The target was a polymerase nucleotidyl transferase domain-containing protein from Eggerthellaceae.

Target sequence: MKGVLPFGQLEAELRRLVRKYHARDAYVFGSYARGDAEADSDLDVLIEGGSSFAPTDIFAIAEELHLAFGKRVDVYELEKLDRGTAFYREVMKDRVLVA

Starting nanobody, numbered sequentially: QVQLVESGGGSVQPGGSLRLSCVVSGYTSSRYSVGWFRQVPGKGLEWVSGIIVAAGAKYYADSVKGRFTISQDNAKNTVYLQMNSLKPEDTAMYYCAAGRSGYYEPSQYDYWGKGTQVTVSS

A model of the two together, with the target as the first chain:
Amino acid sequence: MKGVLPFGQLEAELRRLVRKYHARDAYVFGSYARGDAEADSDLDVLIEGGSSFAPTDIFAIAEELHLAFGKRVDVYELEKLDRGTAFYREVMKDRVLVA
Amino acid sequence: QVQLVESGGGSVQPGGSLRLSCVVSGYTSSRYSVGWFRQVPGKGLEWVSGIIVAAGAKYYADSVKGRFTISQDNAKNTVYLQMNSLKPEDTAMYYCAAGRSGYYEPSQYDYWGKGTQVTVSS
Repeated sequence: MKGVLPFGQLEAELRRLVRKYHARDAYVFGSYARGDAEADSDLDVLIEGGSSFAPTDIFAIAEELHLAFGKRVDVYELEKLDRGTAFYREVMKDRVLVA
Repeated sequence: QVQLVESGGGSVQPGGSLRLSCVVSGYTSSRYSVGWFRQVPGKGLEWVSGIIVAAGAKYYADSVKGRFTISQDNAKNTVYLQMNSLKPEDTAMYYCAAGRSGYYEPSQYDYWGKGTQVTVSS
């Protein structure tokens, strides 16, 4: 599926993955969070892992999202972001809690 | 054209240190990852460490946590692997690789360096 993802599908899948991998929360950022996503927009996901989360599982989460949606998904772990980067500042400005 | 060039390998005694460098040129997207892998002859590739370049997010295999540190210098397009407290079992050919994701999955990396040998022995 390569169009703009319906938010309900996104929310349901992120909730499932948060539970499966014992993450605390999942956010979207970028065009999906701003509401201006287009058919070719990337899906940007931010995972807050918490104490029970195995950090390398963000790679498994990314793979499951790619398979479920047939769409390129970039997944990031909040606790691993370098706070001194412009990337961090933009993520924290844009992020929207989804699950 | 994406090119990766490793350097910094060599021979050291147990407990010694080496710093590997990986110069990345020609990558057109700011959203890529660099992984370090190692290989002992006759065995498969073992993921060692990785960095998501734009985010500065760093990851390590359990076997190297606390001894190895990955870092980057974006002005020089270089990723480093500082290897401290080296052990004989760290002896391997070390490769850097670049791709979009899949830090511990070699098949997810599109571009590979030629490797640099690290030998740790008494």

All structures and changes in binding described here were computed, not measured.

The first design combined A55I and A57P in CDR2 with Y103I in CDR3. Binder Ala55 had rested against target Tyr76 and Phe87 and shared a backbone hydrogen bond with Asp82, Ala57 had met Lys80, and Tyr103 had met Phe59. The prediction flagged the combination as probably far looser than the starting nanobody, which remained the working design. No reliable complex emerged. A branched side chain and a rigid proline may have distorted the closely fitted CDR2 loop.

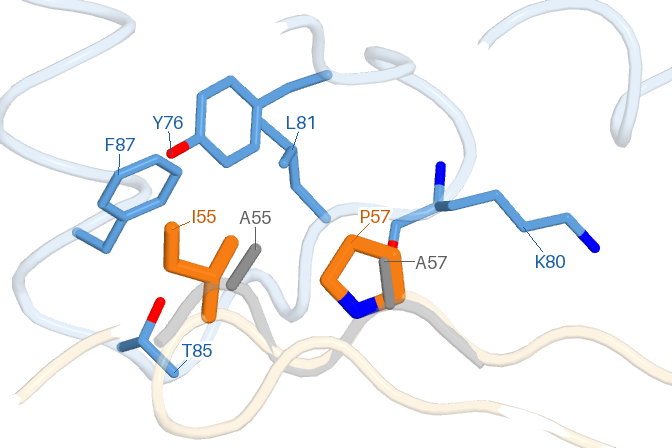
A55I and A57P, laid onto the earlier pose, near target Tyr76, Lys80 and Phe87, with old side chains gray, new ones orange and target residues blue. Dashes in these pictures mark polar contacts in a single prediction; a bond that most other predictions lack is treated as absent in the text.

The second design carried G56R, Y59F and Y103L. Binder Gly56 had grazed target Lys80 and Asp82, and Tyr103 had touched Phe59. Binder Tyr59 had lain against target Pro55, Ile58, Phe59 and Lys80 while hydrogen bonding to Glu77. This variant was predicted to bind much less strongly, and its position on the target was unresolved. Removing the hydroxyl that reached Glu77 was one possible cause.

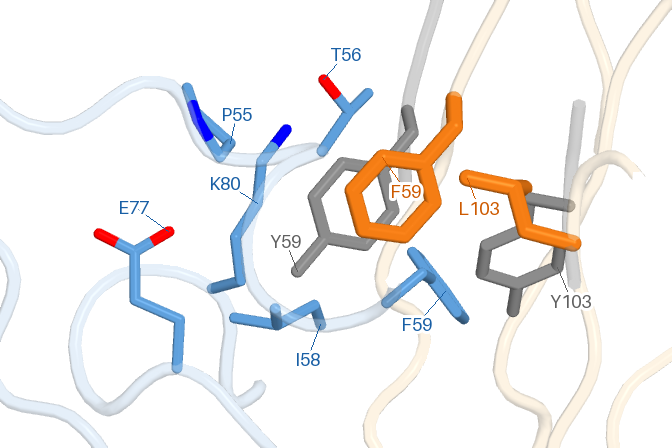
Y59F and Y103L beside target Pro55, Ile58, Phe59 and Glu77.

R31Y and R100G replaced binder Arg31 in CDR1, salt-bridged to target Asp44 and Asp74, and Arg100 in CDR3, which paired with Asp74 and lay against the like-charged Arg72. The prediction was a much worse binder, with no dependable docking. Losing both positive charges probably left the acidic patch on the target's strands without a partner.

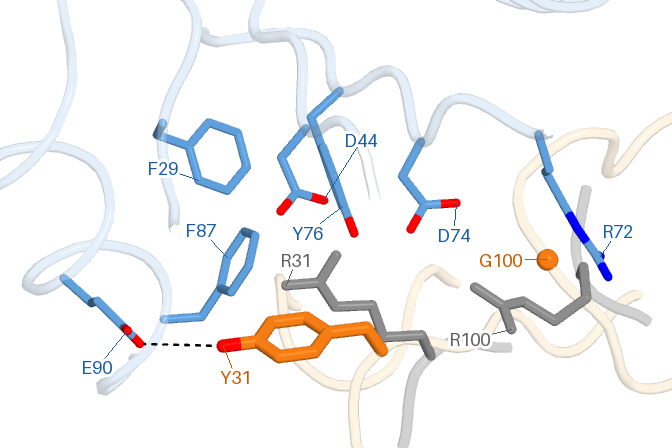
R31Y and R100G near target Asp44, Arg72 and Asp74.

R31W, A55V and Y103F altered the binder's contacts with the target aspartates, Tyr76 and Phe87, and Phe59, respectively. As a result, much of the predicted affinity was lost, and no clear binding mode remained. Tryptophan could not form salt bridges, and valine may have crowded the alanine's site, although their effects were not separated.

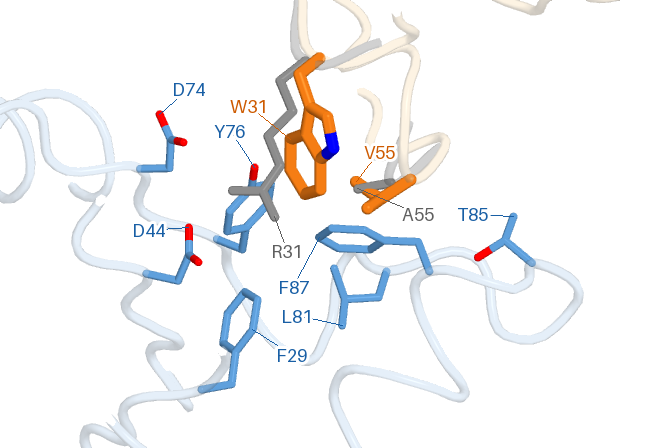
R31W and A55V, laid onto the earlier pose, near target Asp44, Asp74, Tyr76 and Phe87.

The fifth design introduced I52F, where the binder had contacted target Tyr76, together with G56T at the edge of the interface and R100G opposite Asp74. Edited this way, the nanobody was expected to bind less strongly. Binder Phe52 reached target Ile58 and Phe59 as well as Tyr76, framework Trp47 met Phe59, and the new threonine made only glancing contacts. However, neither Gly100 nor Arg31 paired with Asp74, suggesting that the added packing did not offset the lost charge pairing.

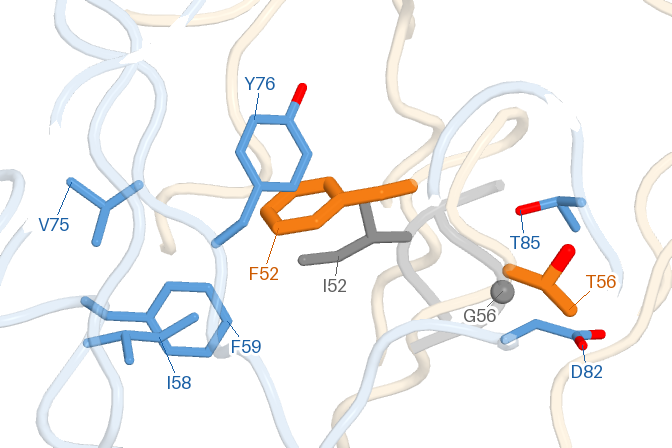
I52F and G56T near target Ile58, Phe59, Tyr76 and Asp82.

S101R and Y103S changed binder Ser101, which had no consistent contact, and Tyr103, which had leaned on target Phe59. The pair was flagged by the prediction as probably tighter and became the working design. Arg101 formed a salt bridge with target Asp74, hydrogen bonded to the Val73 backbone and lay against Arg72 despite their shared charge, while Ser103 only brushed Phe59. The new polar contacts offered a plausible explanation, though the serine may also have contributed.

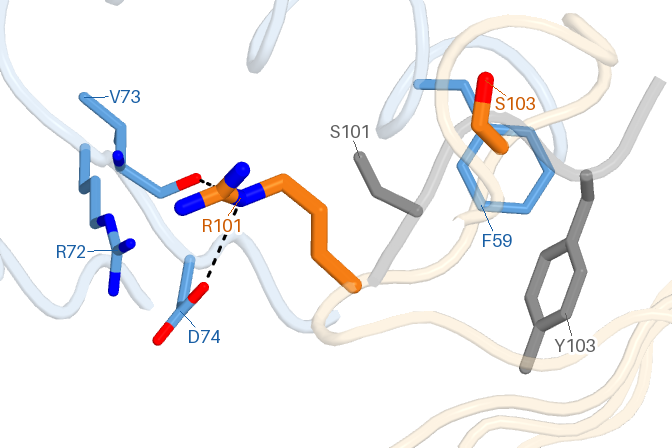
S101R and Y103S beside target Phe59, Arg72, Val73 and Asp74.

A55G, R100N and Q108D came next. Binder Ala55 had nestled against target Tyr76 and Phe87, Arg100 now bridged Asp42 and Asp74, and Gln108 had skimmed Glu63. The variant was predicted to bind less strongly than the working design. Gly55 kept the backbone bond to Asp82 but lost the aromatic contacts, Asn100 touched only Arg72, and Asp108 brought a negative charge near Glu63. Each could have outweighed a new hydrogen bond from binder Tyr104 to the target Thr56 backbone.

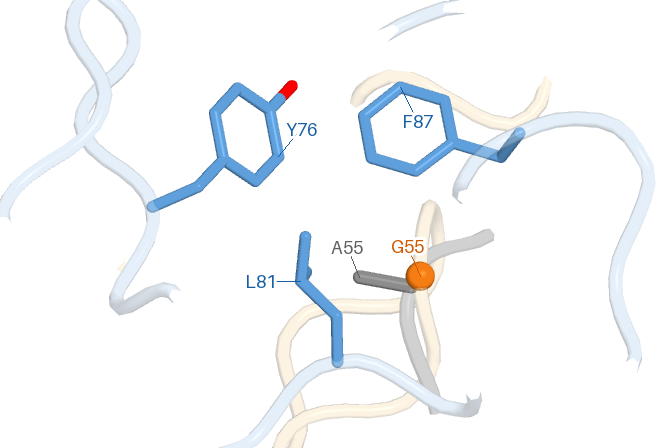
A55G near target Tyr76, Leu81 and Phe87.

The eighth design combined R31V, K58I and Y59F. Binder Arg31 had engaged target Asp44, Asp74 and Tyr76, Lys58 had grazed Lys80, and Tyr59 had hydrogen bonded to Glu77. The computed result was a far worse binder that could not be placed reliably. Stripping polar groups from two separate parts of the interface was the likely reason.

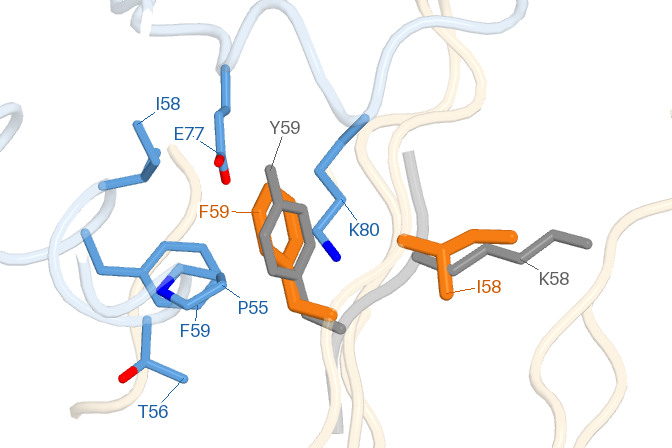
Y59F and K58I near target Pro55, Phe59, Glu77 and Lys80.

Y59F was then paired with Y104Q, replacing the binder tyrosine bonded to target Glu77 and another that lay on Thr56 and Phe59. With these mutations, predicted affinity fell. Gln104 kept the same neighbors, whereas the new phenylalanine retained its hydrophobic contacts but lost Glu77 and Lys80. This pointed to the Tyr59 hydroxyl as useful, without excluding a cost from the glutamine.

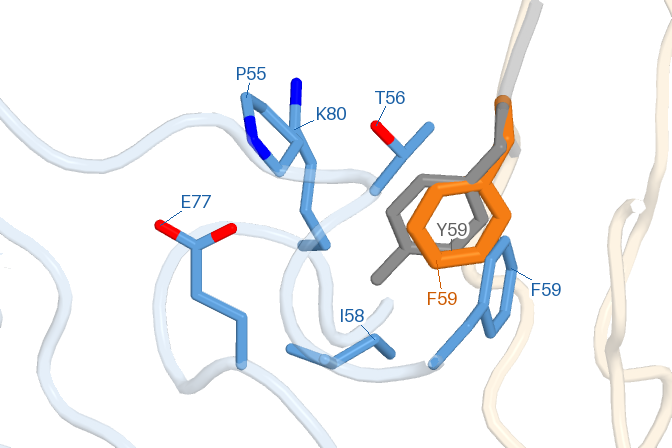
Y59F among target Pro55, Ile58, Phe59, Glu77 and Lys80.

S103G and Y104W changed binder Ser103, in slight contact with target Phe59, and Tyr104, on Thr56 and Phe59. So edited, the nanobody was expected to bind about as strongly, and the working design was kept. Both positions retained their partners, and binder Ile52 also reached Phe59. A larger ring at 104 apparently offered little.

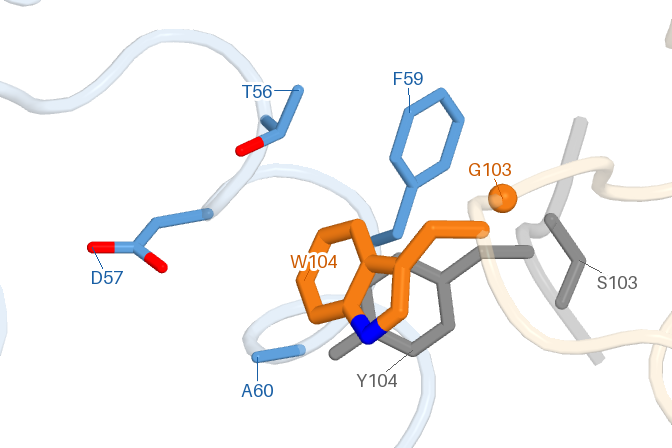
Y104W and S103G near target Thr56 and Phe59.

I52Q, A55S and Y59R all fell in CDR2, where binder Ile52 and Ala55 had flanked target Tyr76 and Tyr59 had spanned the surface from Pro55 to Lys80. The prediction flagged the set as probably far looser and gave no trustworthy complex. Arginine may have been a poor substitute for a flat ring beside target Lys80, but the three mutations could not be judged individually.

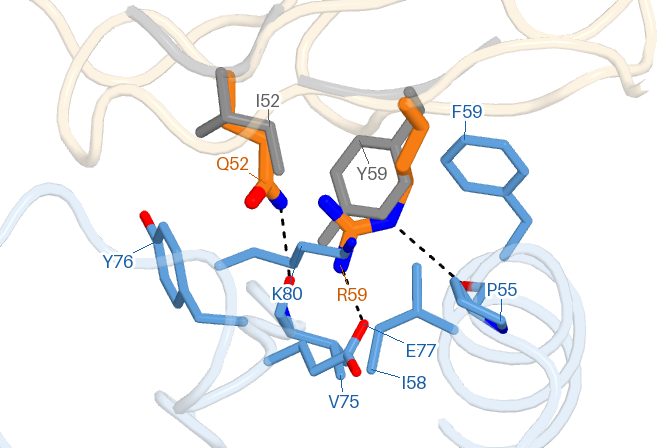
Y59R and I52Q near target Phe59, Tyr76, Glu77 and Lys80.

The twelfth design carried I52M, R101S and S103F. Binder Ile52 had touched target Tyr76, Arg101 had engaged Arg72, Val73 and Asp74, and Ser103 had brushed Phe59. The variant was predicted to bind about as strongly and was not adopted. Met52 stayed on Tyr76, Ser101 gave up the polar contacts, Phe103 made little contact with Phe59, and binder Arg31 gained Phe87. Either the Arg101 salt bridge was dispensable or the other changes compensated.

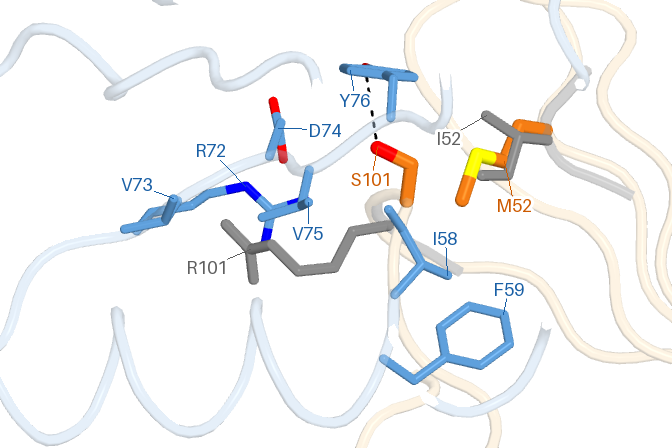
R101S and I52M near target Arg72, Asp74 and Tyr76.

I52V and Y104N shortened the binder side chains facing target Tyr76 and the Thr56 and Phe59 pair, respectively. The prediction was essentially no change in binding, so the working design stood. Val52 still reached Tyr76, and Asn104 kept Phe59 while losing Thr56. Position 104 therefore seemed not to require an aromatic ring.

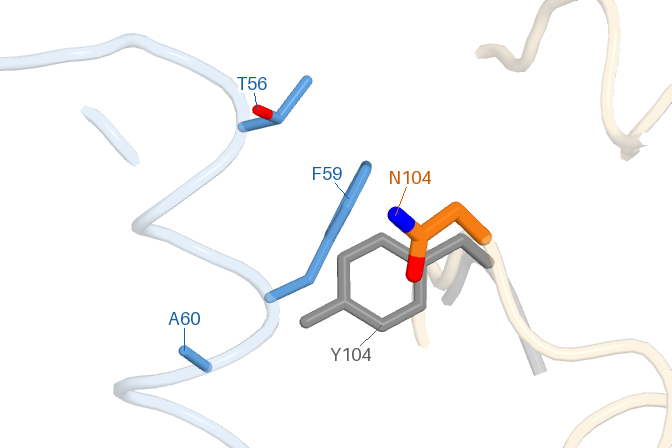
Y104N beside target Thr56, Phe59 and Ala60.

A57I and Y104R replaced binder Ala57, against target Lys80, and Tyr104, against Thr56 and Phe59. As a result, predicted affinity dropped sharply. Ile57 added contacts with target Tyr76 and Leu81 and Arg104 kept Phe59, but binder Tyr59 lost its hydrogen bond to Glu77. The bulkier isoleucine may have displaced the neighboring tyrosine, although the arginine could have shared responsibility.

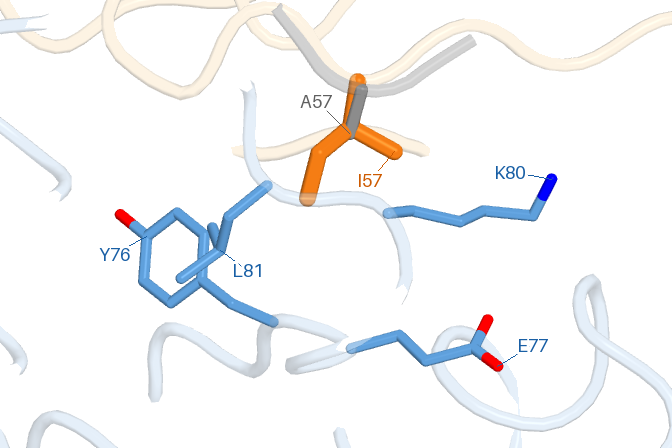
A57I near target Tyr76, Glu77, Lys80 and Leu81.

The fifteenth design combined I52Q, G102P and Y104D. Binder Ile52 had contacted target Tyr76, Gly102 had grazed Phe59, and Tyr104 had covered Thr56 and Phe59. With these mutations the nanobody was expected to bind more strongly, and it became the working design. Gln52 stayed on Tyr76 and added a hydrogen bond to the target Val75 backbone. Pro102 and Asp104 both met Phe59, and binder Arg101 moved onto His66. The backbone bond and a stiffer CDR3 were plausible contributors, though neither was tested alone.

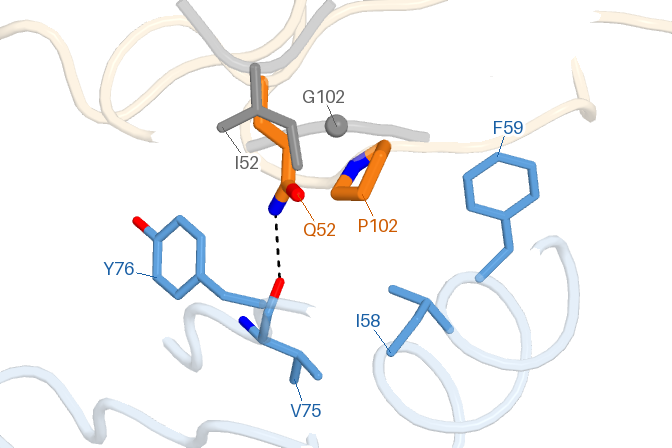
I52Q and G102P beside target Ile58, Phe59, Val75 and Tyr76.

A57L, R101L and S103G followed. Binder Ala57 had touched target Lys80 and Ser103 had skimmed Phe59, while Arg101 now lay along helical Ala62 and His66 and paired with Glu63. This variant was predicted to bind much less strongly and had no well-defined placement. Crowding at 57, as suspected with isoleucine, or loss of the Glu63 salt bridge could have been responsible.

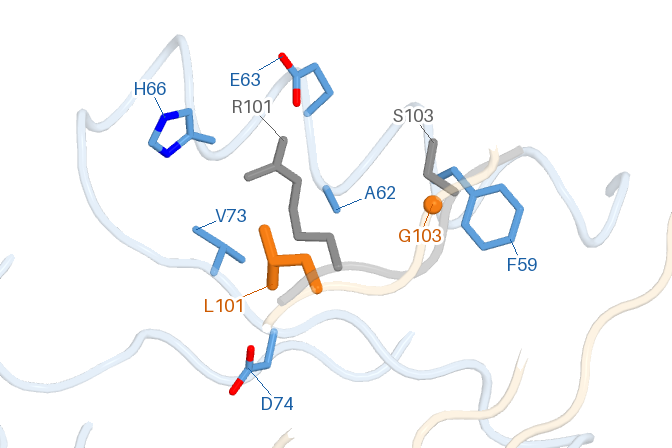
R101L and S103G near target Phe59, Ala62, Glu63 and His66.

Y32R and Q108L changed binder Tyr32, which had no persistent contact, and Gln108, at the fringe of target Glu63. The computed outcome was about the same binding, and neither was retained. Arg32 stayed clear of the target and Leu108 only grazed Glu63, suggesting that both positions were too peripheral to matter much.

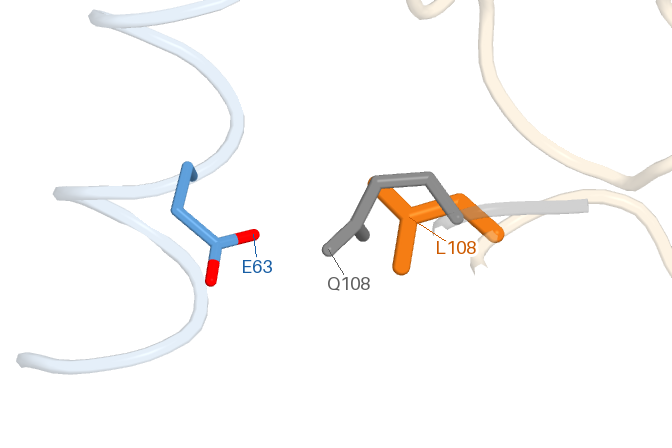
Q108L near target Glu63.

K58Q and Y59E replaced binder Lys58, lightly touching target Lys80, and Tyr59, which contacted Pro55, Phe59, Lys80 and Glu77. Predicted affinity was greatly reduced as a result, and no credible complex formed. Glutamate probably sacrificed the ring's packing while placing a negative charge beside Glu77.

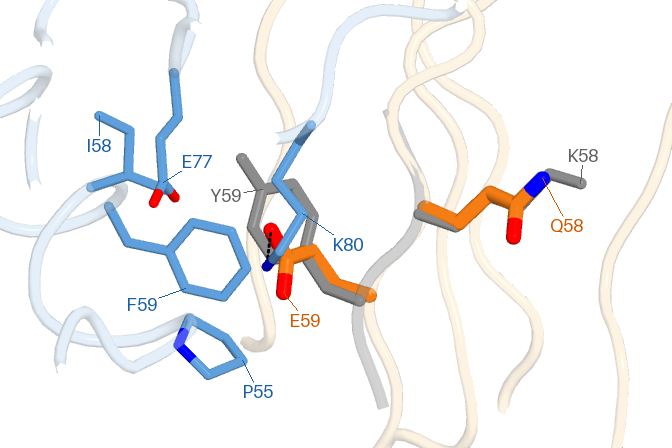
Y59E and K58Q near target Pro55, Phe59, Glu77 and Lys80.

Q52M and D104W changed binder Gln52, on target Val75 and Tyr76, and Asp104, on Phe59. Edited this way, the nanobody was expected to bind less strongly. Met52 kept Tyr76 but not the backbone hydrogen bond, and Trp104 added Thr56. Binder Arg31 gained a bond to Tyr76, Arg101 swung back to Arg72 and Asp74, and Tyr59 lost Glu77. Methionine and tryptophan had each been tolerated earlier, so the decline probably reflected the lost hydrogen bonds or a changed fit of the loops.

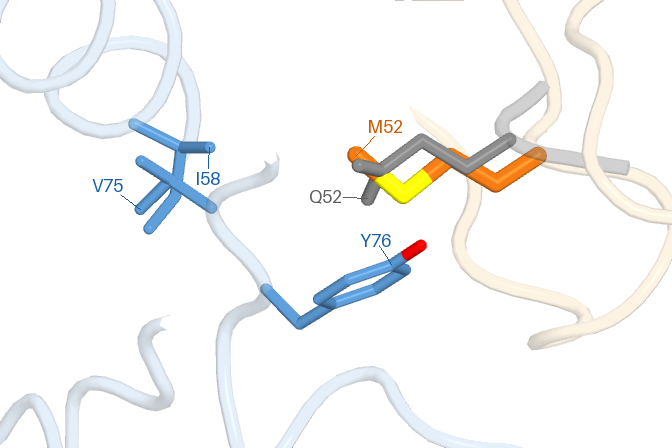
Q52M beside target Ile58, Val75 and Tyr76.

The fifteenth design was the best overall and was predicted to bind far better than the starting nanobody, with a confidently modelled interface. It carried I52Q, S101R, G102P, Y103S and Y104D.

Final sequence: QVQLVESGGGSVQPGGSLRLSCVVSGYTSSRYSVGWFRQVPGKGLEWVSGIQVAAGAKYYADSVKGRFTISQDNAKNTVYLQMNSLKPEDTAMYYCAAGRRPSDEPSQYDYWGKGTQVTVSS

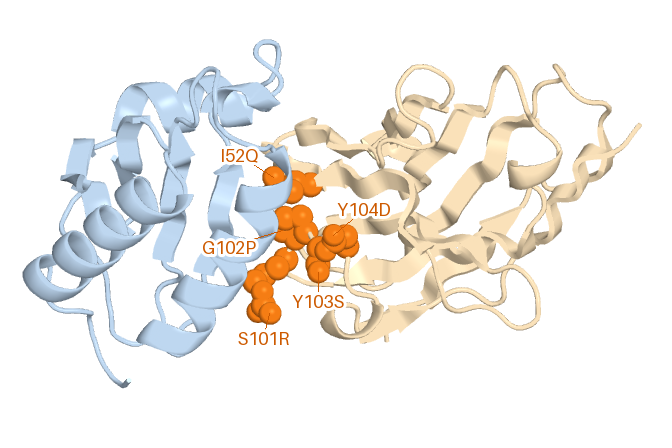
The final complex, with the target pale blue, the binder pale orange and side chains that differed from the start as orange spheres.

Taken together, the predictions favored arginines at binder positions 31 and 100, facing the acidic patch of target Asp42, Asp44 and Asp74. They also favored tyrosine at 59, whose ring rested on target Pro55, Phe59 and Lys80 while its hydroxyl reached Glu77. Small alanines suited 55 and 57, where CDR2 fitted closely against target Tyr76, Phe87 and Lys80. Every design that altered one of these five positions was predicted to bind worse, although always with other mutations present.

Around this core, the preferred combination placed glutamine at binder position 52 to bond with the target Val75 backbone, arginine at 101 to pair with Glu63, and proline at 102 against Phe59, which framework Trp47 also contacted. Positions 103 and 104 needed no aromatic ring, and 32 and 108 appeared to matter little. The predictions argued against neutralizing the arginines at the acidic patch, removing the Tyr59 hydroxyl or enlarging the CDR2 alanines, and against adding hydrophobic bulk at the expense of salt bridges and hydrogen bonds.